Reading a binder interface on a Bdellovibrio ferredoxin domain, one variant at a time

The target is a (2Fe-2S) ferredoxin domain-containing protein from Bdellovibrio, a member of a family known for carrying electrons on an iron-sulfur cluster. The binder is an 86-residue minibinder. No binding was measured for anything described here: the structures and the outcomes are all computed predictions.

Target sequence: MKHEENPWSKGIVLICTKCHKSISPKLLEEEGNSADNLKMFLKKSFKESGDGSKIRVVTTSCLDVCIDDTQAVTFASTEGETETFAIHPEKDREKLLKHLYQKIK

Starting binder sequence: SSLIEQLLERAENYTGDDTEEIARLLRAIGRLAEPKNRDIAQSIGVRFLMKYAKESEEVPNVAMLVIAKGDKDGDVPVSFFDPDNQ

The predicted pose of the binder on its target:
Amino acid sequence: MKHEENPWSKGIVLICTKCHKSISPKLLEEEGNSADNLKMFLKKSFKESGDGSKIRVVTTSCLDVCIDDTQAVTFASTEGETETFAIHPEKDREKLLKHLYQKIK
Amino acid sequence: SSLIEQLLERAENYTGDDTEEIARLLRAIGRLAEPKNRDIAQSIGVRFLMKYAKESEEVPNVAMLVIAKGDKDGDVPVSFFDPDNQ
Repeated sequence: MKHEENPWSKGIVLICTKCHKSISPKLLEEEGNSADNLKMFLKKSFKESGDGSKIRVVTTSCLDVCIDDTQAVTFASTEGETETFAIHPEKDREKLLKHLYQKIK
Repeated sequence: SSLIEQLLERAENYTGDDTEEIARLLRAIGRLAEPKNRDIAQSIGVRFLMKYAKESEEVPNVAMLVIAKGDKDGDVPVSFFDPDNQ
């Protein structure tokens, strides 16, 4: 159930900034922190699709999921659902985006 | 210690399950937290969000606001933390 005071109507994406330290550099093509890069990708996509009021994307250090060579991402919906993914932050970003679009319909 | 530091400590040590009290605490944190409190406030927000996602309507929503205000690229107006926008 959505709360009228919330500026994003469907939910929030949390991307762990600590995961970058456990991802082998050879797995990444982009410079910079993988969480920040993924955040920028998702925010740009939601802005371009007109979904910026539905979903907020933030980075945080508090997810601390210890799965080497992966990026932890959590989606929490305003209806009480939570999902956590361990993904490749570059190769899996399109799959993540497609999934999130289904969640915010 | 300052009011915000006392609120953060209370939230970190909170062991109850009174969702109305938790929501009031999170709203106060959201109003008073400053950049130096960002990481602690976000951590508290994530903890309550995950614990109460299916237990309360208000706590997860206020927690999301606290988390978003803590994001270095975010801008959440302080008025969003007023109870019922009274």

In the starting model, the binder laid its third and fourth helices and the loop after them against the target. Three regions mattered. In the middle, the binder's Leu49, Met50 and Met64 sat on target strand residues including Ile12, Thr74, Ala76 and Thr82. At one edge, binder residues Leu65 and Phe80 met the target's Pro7, with Leu65 also reaching Trp8. At the other, binder Gln42 hydrogen-bonded to target Thr59 and Thr60, while binder Asp71 formed a salt bridge with target Lys39. Each variant below was compared with the parent sequence, meaning the best design up to that point.

The first variant carried Glu58 to Thr and Met64 to Phe, both in the fourth helix. Glu58 only grazed the target's His3, but Met64 was central, packing against Trp8, Ile12, Ala76 and Thr78. The variant scored below the parent sequence, which was kept. The model did not settle on a reliable placement, so the new contacts can't be read. A rigid aromatic ring may fit poorly where a flexible methionine had been, though the two mutations were not separated.

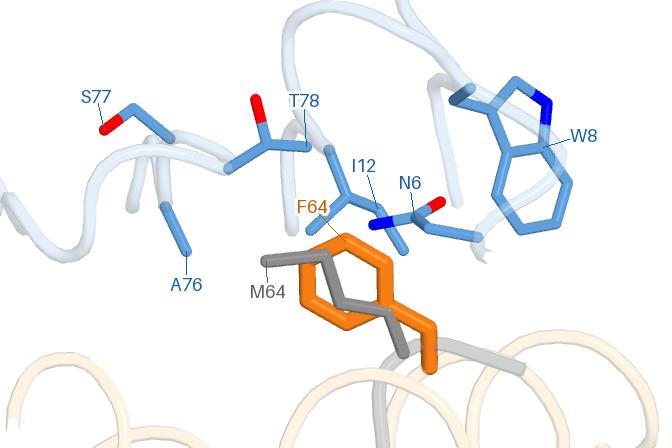
Close-up of Met64 to Phe, with the old side chain gray, the new one orange, and target residues Asn6, Trp8, Ile12, Ala76, Ser77 and Thr78 blue. Each close-up shows one of several predicted models, with close polar atoms joined by dashes; only those that persist from model to model count as bonds in the text.

Next, Val46 to Ser in the third helix was paired with Lys72 to Arg in the loop. Val46 had packed on target Cys62, and Lys72 had formed a salt bridge with target Asp36. Predicted binding was reduced, and the parent sequence stayed. Ser46 made only light contact with Leu14, Thr60, Cys62 and Leu63, and Arg72 held nothing steadily. A likely factor is that serine is smaller and more polar than valine, offering less to a greasy patch.

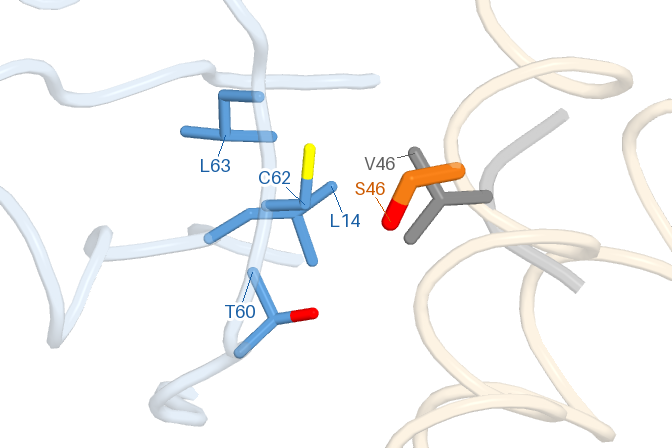
Close-up of Val46 to Ser, with target residues Leu14, Thr60, Cys62 and Leu63.

Another variant combined Met64 to Gln with Asp71 to Thr. Met64 was still the central packing residue, and Asp71 bridged to target Lys39, packed on Val58 and hydrogen-bonded to Thr59. This was a much poorer predicted binder than the parent sequence, which remained in place. No trustworthy pose emerged. Threonine has no charge to offer Lys39, and glutamine puts a polar group in a largely nonpolar pocket; either could have contributed.

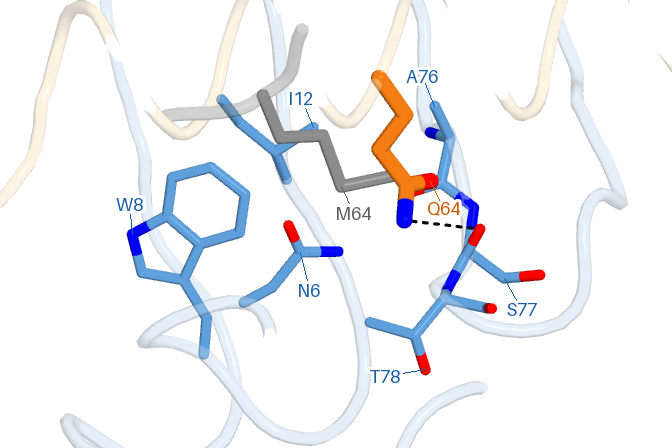
Close-up of Met64 to Gln, with target residues Asn6, Trp8, Ile12, Ala76, Ser77 and Thr78.

Three mutations came together in the following variant: Ser43 to Gly, Met64 to Leu and Phe80 to Gln. Ser43 brushed target Cys62, Met64 filled the central patch, and Phe80 packed on target Pro7. The variant scored far below the parent sequence and was dropped. Its placement was again too uncertain to interpret. Replacing an aromatic ring with a polar side chain beside Pro7 probably didn't help, but the blame can't be divided.

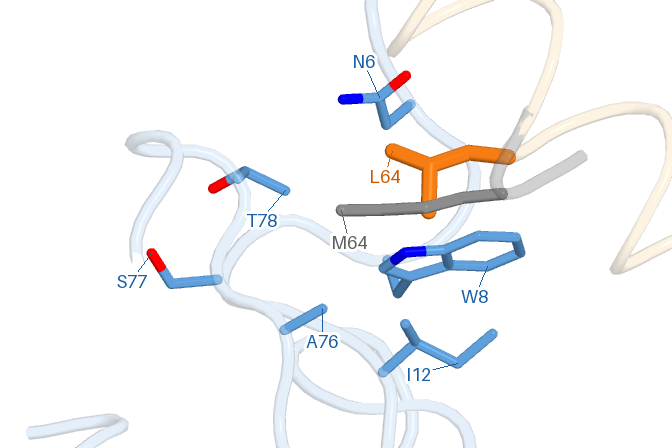
Close-up of Met64 to Leu, with target residues Asn6, Trp8, Ile12, Ala76, Ser77 and Thr78.

Met50 to Phe, Glu58 to Gln and Leu65 to Ile were then introduced together. Met50 packed on target Thr74 and Thr82, Glu58 lightly touched His3, and Leu65 packed on Pro7 and Trp8. Predicted binding was reduced, so the parent sequence was unchanged. The binder took up a different pose, with Phe50 against Gly11, Ile12, Ser77 and Thr78, Gln58 just touching Thr59, and Ile65 without a steady partner. The bulk of phenylalanine may have favored the new arrangement.

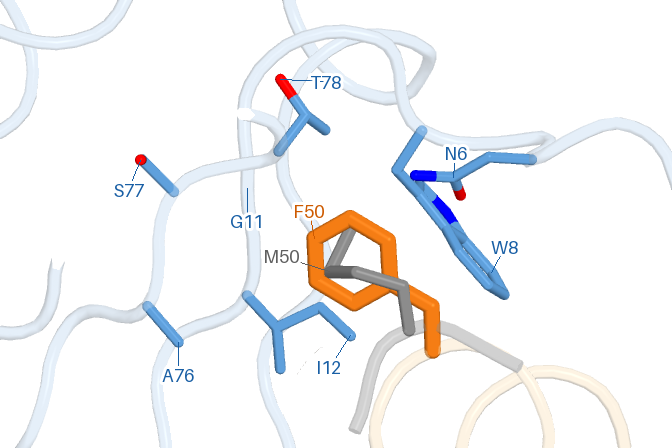
Close-up of Met50 to Phe, with the old binder laid onto the new pose and target residues Asn6, Trp8, Gly11, Ile12, Ala76, Ser77 and Thr78.

Glu57 to His and Asp75 to Pro formed the next pair. Glu57 had no steady contact, while Asp75 sat close to the target's Arg56. The variant was a poorer predicted binder than the parent sequence, which carried on. The pose was not dependable enough to show new contacts. One plausible cost is the loss of a negative charge near Arg56.

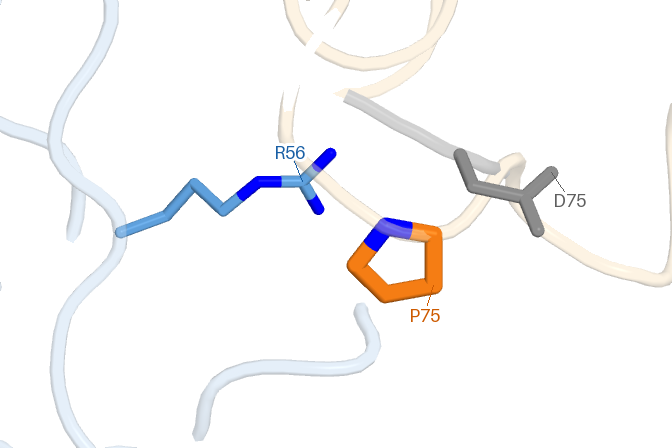
Close-up of Asp75 to Pro, with target residue Arg56.

In the next variant, Leu49 became Phe and Lys72 became Tyr. Leu49 packed on target Ala76, and Lys72 bridged to Asp36. The result scored below the parent sequence and was not carried forward. Here too the placement was unclear. Phenylalanine may be too large for the space over Ala76, and tyrosine cannot replace lysine's positive charge.

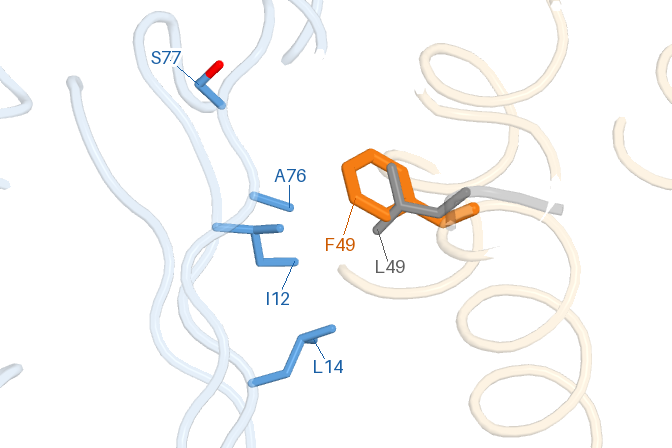
Close-up of Leu49 to Phe, with target residues Ile12, Leu14, Ala76 and Ser77.

Met50 to Leu was tested alongside Val76 to Ile. Met50 packed on target Thr74 and Thr82, and Val76, in the loop, grazed Arg56. Predicted binding was improved, and this variant became the new parent sequence. Leu50 kept Thr82 but not Thr74, Ile76 lightly touched Pro7, Trp8 and Arg56, and binder Ile67 gained packing on Leu14. Contacts from Val46 to Cys62 and from Met64 to Thr78 were lost. The larger isoleucine may add some nonpolar contact, but the contacts don't clearly account for the gain.

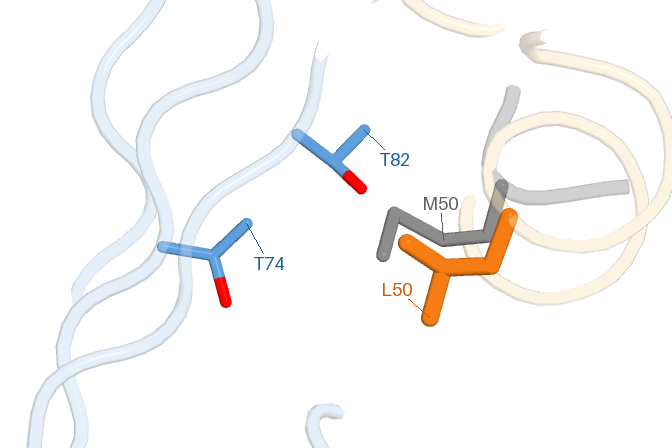
Close-up of Met50 to Leu, with target residues Thr74 and Thr82.

On this background, Asp39 and Asp71 were both changed to Glu. Asp39 just reached target Ser61; Asp71 still held Lys39, Val58 and Thr59. The variant scored below the parent sequence, which stayed. Glu71 made salt bridges with Lys39, Lys43 and Arg56 and still packed on Val58, but its hydrogen bonds to Thr59 were gone, Glu39 held nothing steadily, and Gln42 lost Thr59 and Thr60. The extra charge pairing may not have repaid those polar losses.

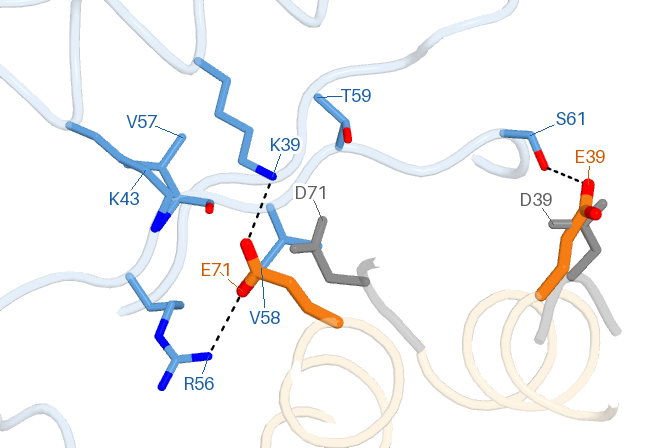
Close-up of Asp71 to Glu and Asp39 to Glu, with target residues Lys39, Lys43, Arg56, Val57, Val58, Thr59 and Ser61.

Asp71 to Glu returned with Asn37 to Gln and Asp82 to Ser. Asp71 had its usual contacts with Lys39, Val58 and Thr59, while Asn37 and Asp82 had none. This was a far poorer predicted binder, and the parent sequence was retained. Glu71 kept Lys39 and Val58, but the pose shifted, and salt bridges from Lys72 to Asp36 and from Asp73 to Lys39 disappeared, as did Gln42's bond to the Thr59 backbone. The contacts don't show which mutation moved the binder.

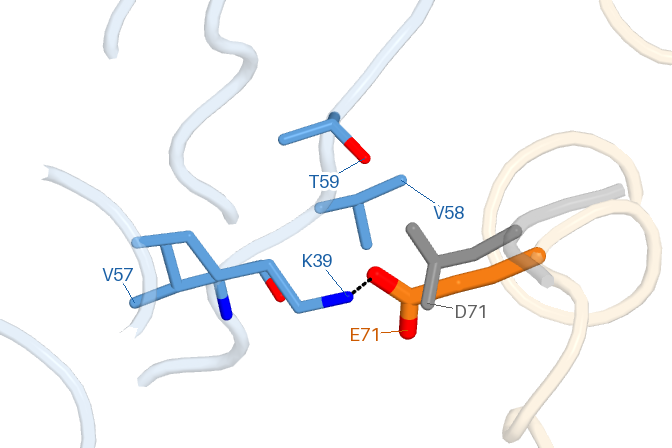
Close-up of Asp71 to Glu, with target residues Lys39, Val57, Val58 and Thr59.

Then came Gln42 to Met, Leu49 to Lys and Phe80 to Pro. Gln42 hydrogen-bonded to Thr59 and Thr60, Leu49 packed on Ala76, and Phe80 now packed on Glu4, Glu5, Asn6 and Pro7. Predicted binding was sharply reduced, and the parent sequence remained. No reliable pose was found. Methionine lacks glutamine's hydrogen-bonding amide, and lysine brings a charge to a nonpolar spot, so several contacts were at risk at once.

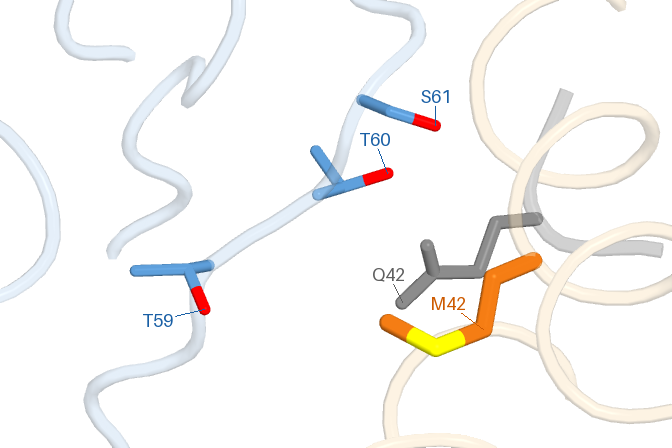
Close-up of Gln42 to Met, with target residues Thr59, Thr60 and Ser61.

A milder pairing put Ser at Gln42 and Ile at Phe80, replacing the same hydrogen bonds and the same aromatic packing. Predicted binding was essentially unchanged, and the parent sequence was kept. Ser42 only brushed Thr60, and Ile80 touched Glu4, Glu5, Asn6 and Pro7 lightly. The weaker contacts fit the smaller side chains, but they don't explain why the score held.

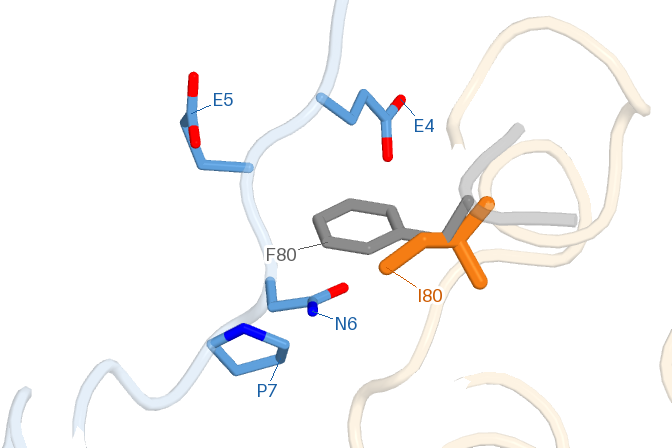
Close-up of Phe80 to Ile, with target residues Glu4, Glu5, Asn6 and Pro7.

Ser79 to Ala and Asn85 to Asp changed two loop residues with no steady target contact. Even so, the variant scored far below the parent sequence and was set aside. The new residues touched nothing either, yet the pose shifted, costing Gln42 its contacts with the Thr59 backbone and Thr60, and Ile67 its packing on Leu14. Direct contacts offer no explanation for the shift.

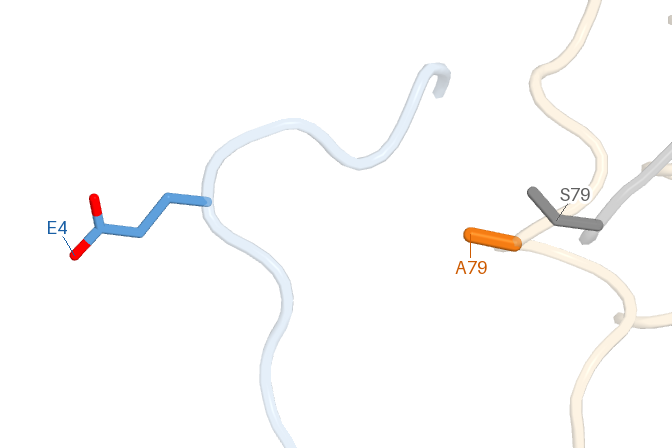
Close-up of Ser79 to Ala, with target residue Glu4.

Leu49 to Ile and Phe80 to Met came next. Leu49 packed on Ala76, and Phe80 on the stretch from Glu4 to Pro7. The variant was a far poorer predicted binder, leaving the parent sequence as it was. Ile49 made only light contact with Ala76 and Thr82, Met80 kept Glu4 and Asn6, and hydrogen bonds to the Thr59 backbone were lost from both Gln42 and Asp71. Isoleucine's different branching may suit the Ala76 site less well.

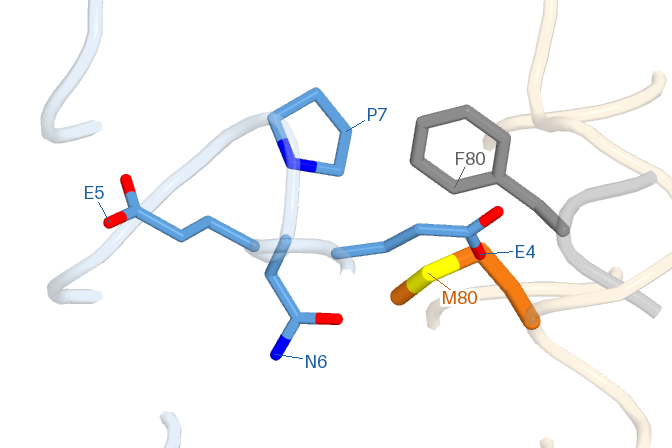
Close-up of Phe80 to Met, with target residues Glu4, Glu5, Asn6 and Pro7.

Glu57 to Lys, Pro60 to Ala and Asp71 to Glu were combined next. Glu57 and Pro60 had no steady contacts; Asp71 held Lys39, Val58 and Thr59. The variant scored above the parent sequence and replaced it. Lys57 packed on target Glu79 and formed a salt bridge with it, a natural match of opposite charges. Glu71 kept Lys39 and Val58, and Asn61 gained a hydrogen bond to Asn6, although the salt bridges from Lys72 and Asp73 were lost.

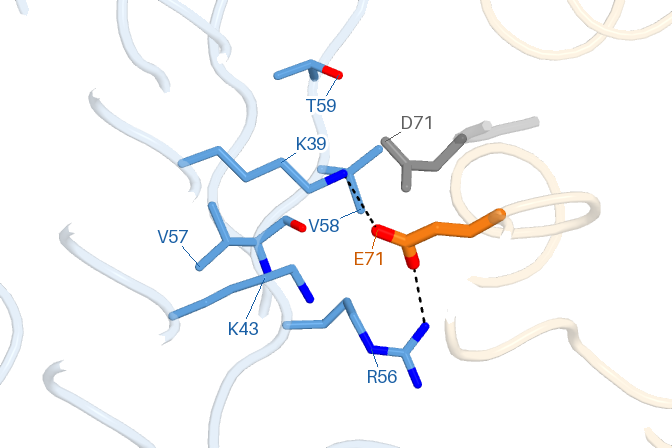
Close-up of Asp71 to Glu, with target residues Lys39, Lys43, Arg56, Val57, Val58 and Thr59.

With that background, Asp39 to Glu was joined by Asp82 to Ser. Asp39 merely grazed Cys62, and Asp82 touched nothing. Predicted binding was improved again, giving a new parent sequence. Glu39 hydrogen-bonded to target Ser61, plausibly because its longer side chain reaches farther. Val46 regained Cys62, Leu49 added Thr82, and Met64 added Ser77. Ser82 stayed free of contacts.

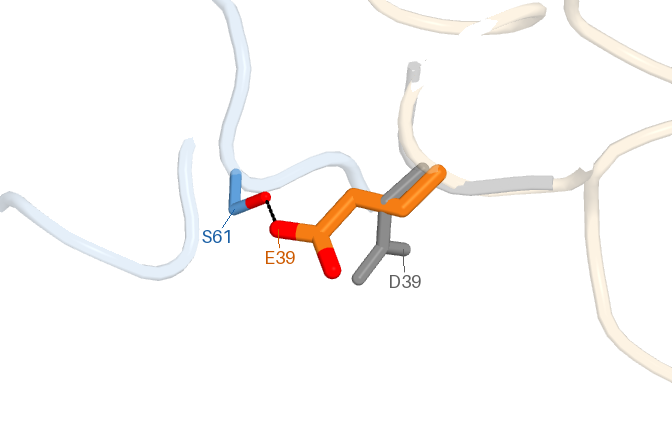
Close-up of Asp39 to Glu, with target residue Ser61.

Arg24 to Asp and Phe80 to Ile were then made together. Arg24, in the second helix, had no steady contact, while Phe80 packed on Glu5, Asn6 and Pro7. The variant scored below the parent sequence, which was kept. Asp24 did form a salt bridge with target Lys2, but Ile80 only skimmed Glu4, Glu5 and Pro7, and Gln42, Leu49 and Asn61 each lost a contact. The new charge pair may not have offset the weaker packing.

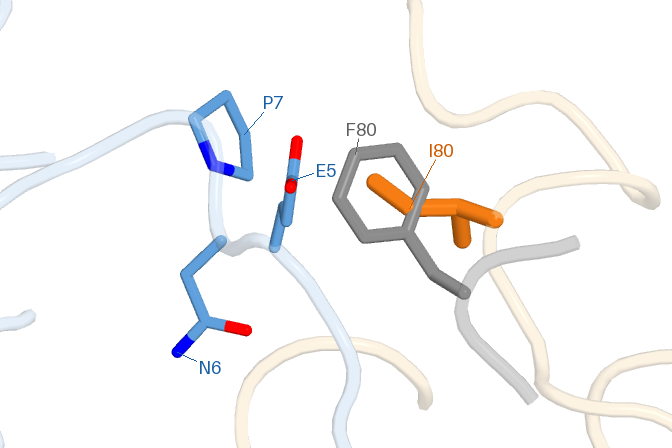
Close-up of Phe80 to Ile, with target residues Glu5, Asn6 and Pro7.

That was the last variant, so the best design overall is the one that introduced Glu39 and Ser82. It also carries Leu50, Lys57, Ala60, Glu71 and Ile76, and it is predicted to be a far better binder than the starting design.

Final binder sequence: SSLIEQLLERAENYTGDDTEEIARLLRAIGRLAEPKNREIAQSIGVRFLLKYAKESKEVANVAMLVIAKGEKDGDIPVSFFSPDNQ

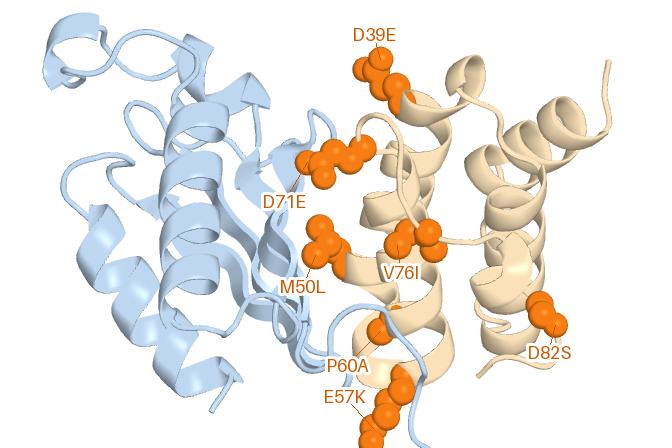
The whole final complex, with the target pale blue, the binder pale orange, and the side chains that differ from the start shown as orange spheres.

What do the predictions favor against this target? First, a nonpolar center. Met64 and Leu49 cover Ile12, Ala76 and their neighbors, and every replacement tried at either position came out worse, though always alongside other mutations. Val46 against Cys62 and Leu65 against Pro7 and Trp8 look worth keeping on thinner evidence. Position 50 accepted leucine, while phenylalanine came with a changed pose.

Second, matched charges around the rim. Position 71 favors an acid facing Lys39; glutamate appeared in both better and worse variants, so its benefit depends on the surroundings. Lysine at 57 suits Glu79, and an acid at 75 suits Arg56. Glutamate at 39 can reach Ser61, but it too did well in only one of two settings.

Third, a flat aromatic at position 80 beside Pro7. Isoleucine was neutral once and worse once, and glutamine, proline and methionine all appeared in far worse variants. Gln42 offers useful hydrogen bonds to Thr59 and Thr60, though serine there was tolerated in one pairing.

The things to avoid are polar or charged side chains in the central patch, the loss of the acid at 71, and the assumption that residues without contacts are free to change: the Ser79 and Asn85 pair shifted the whole predicted pose.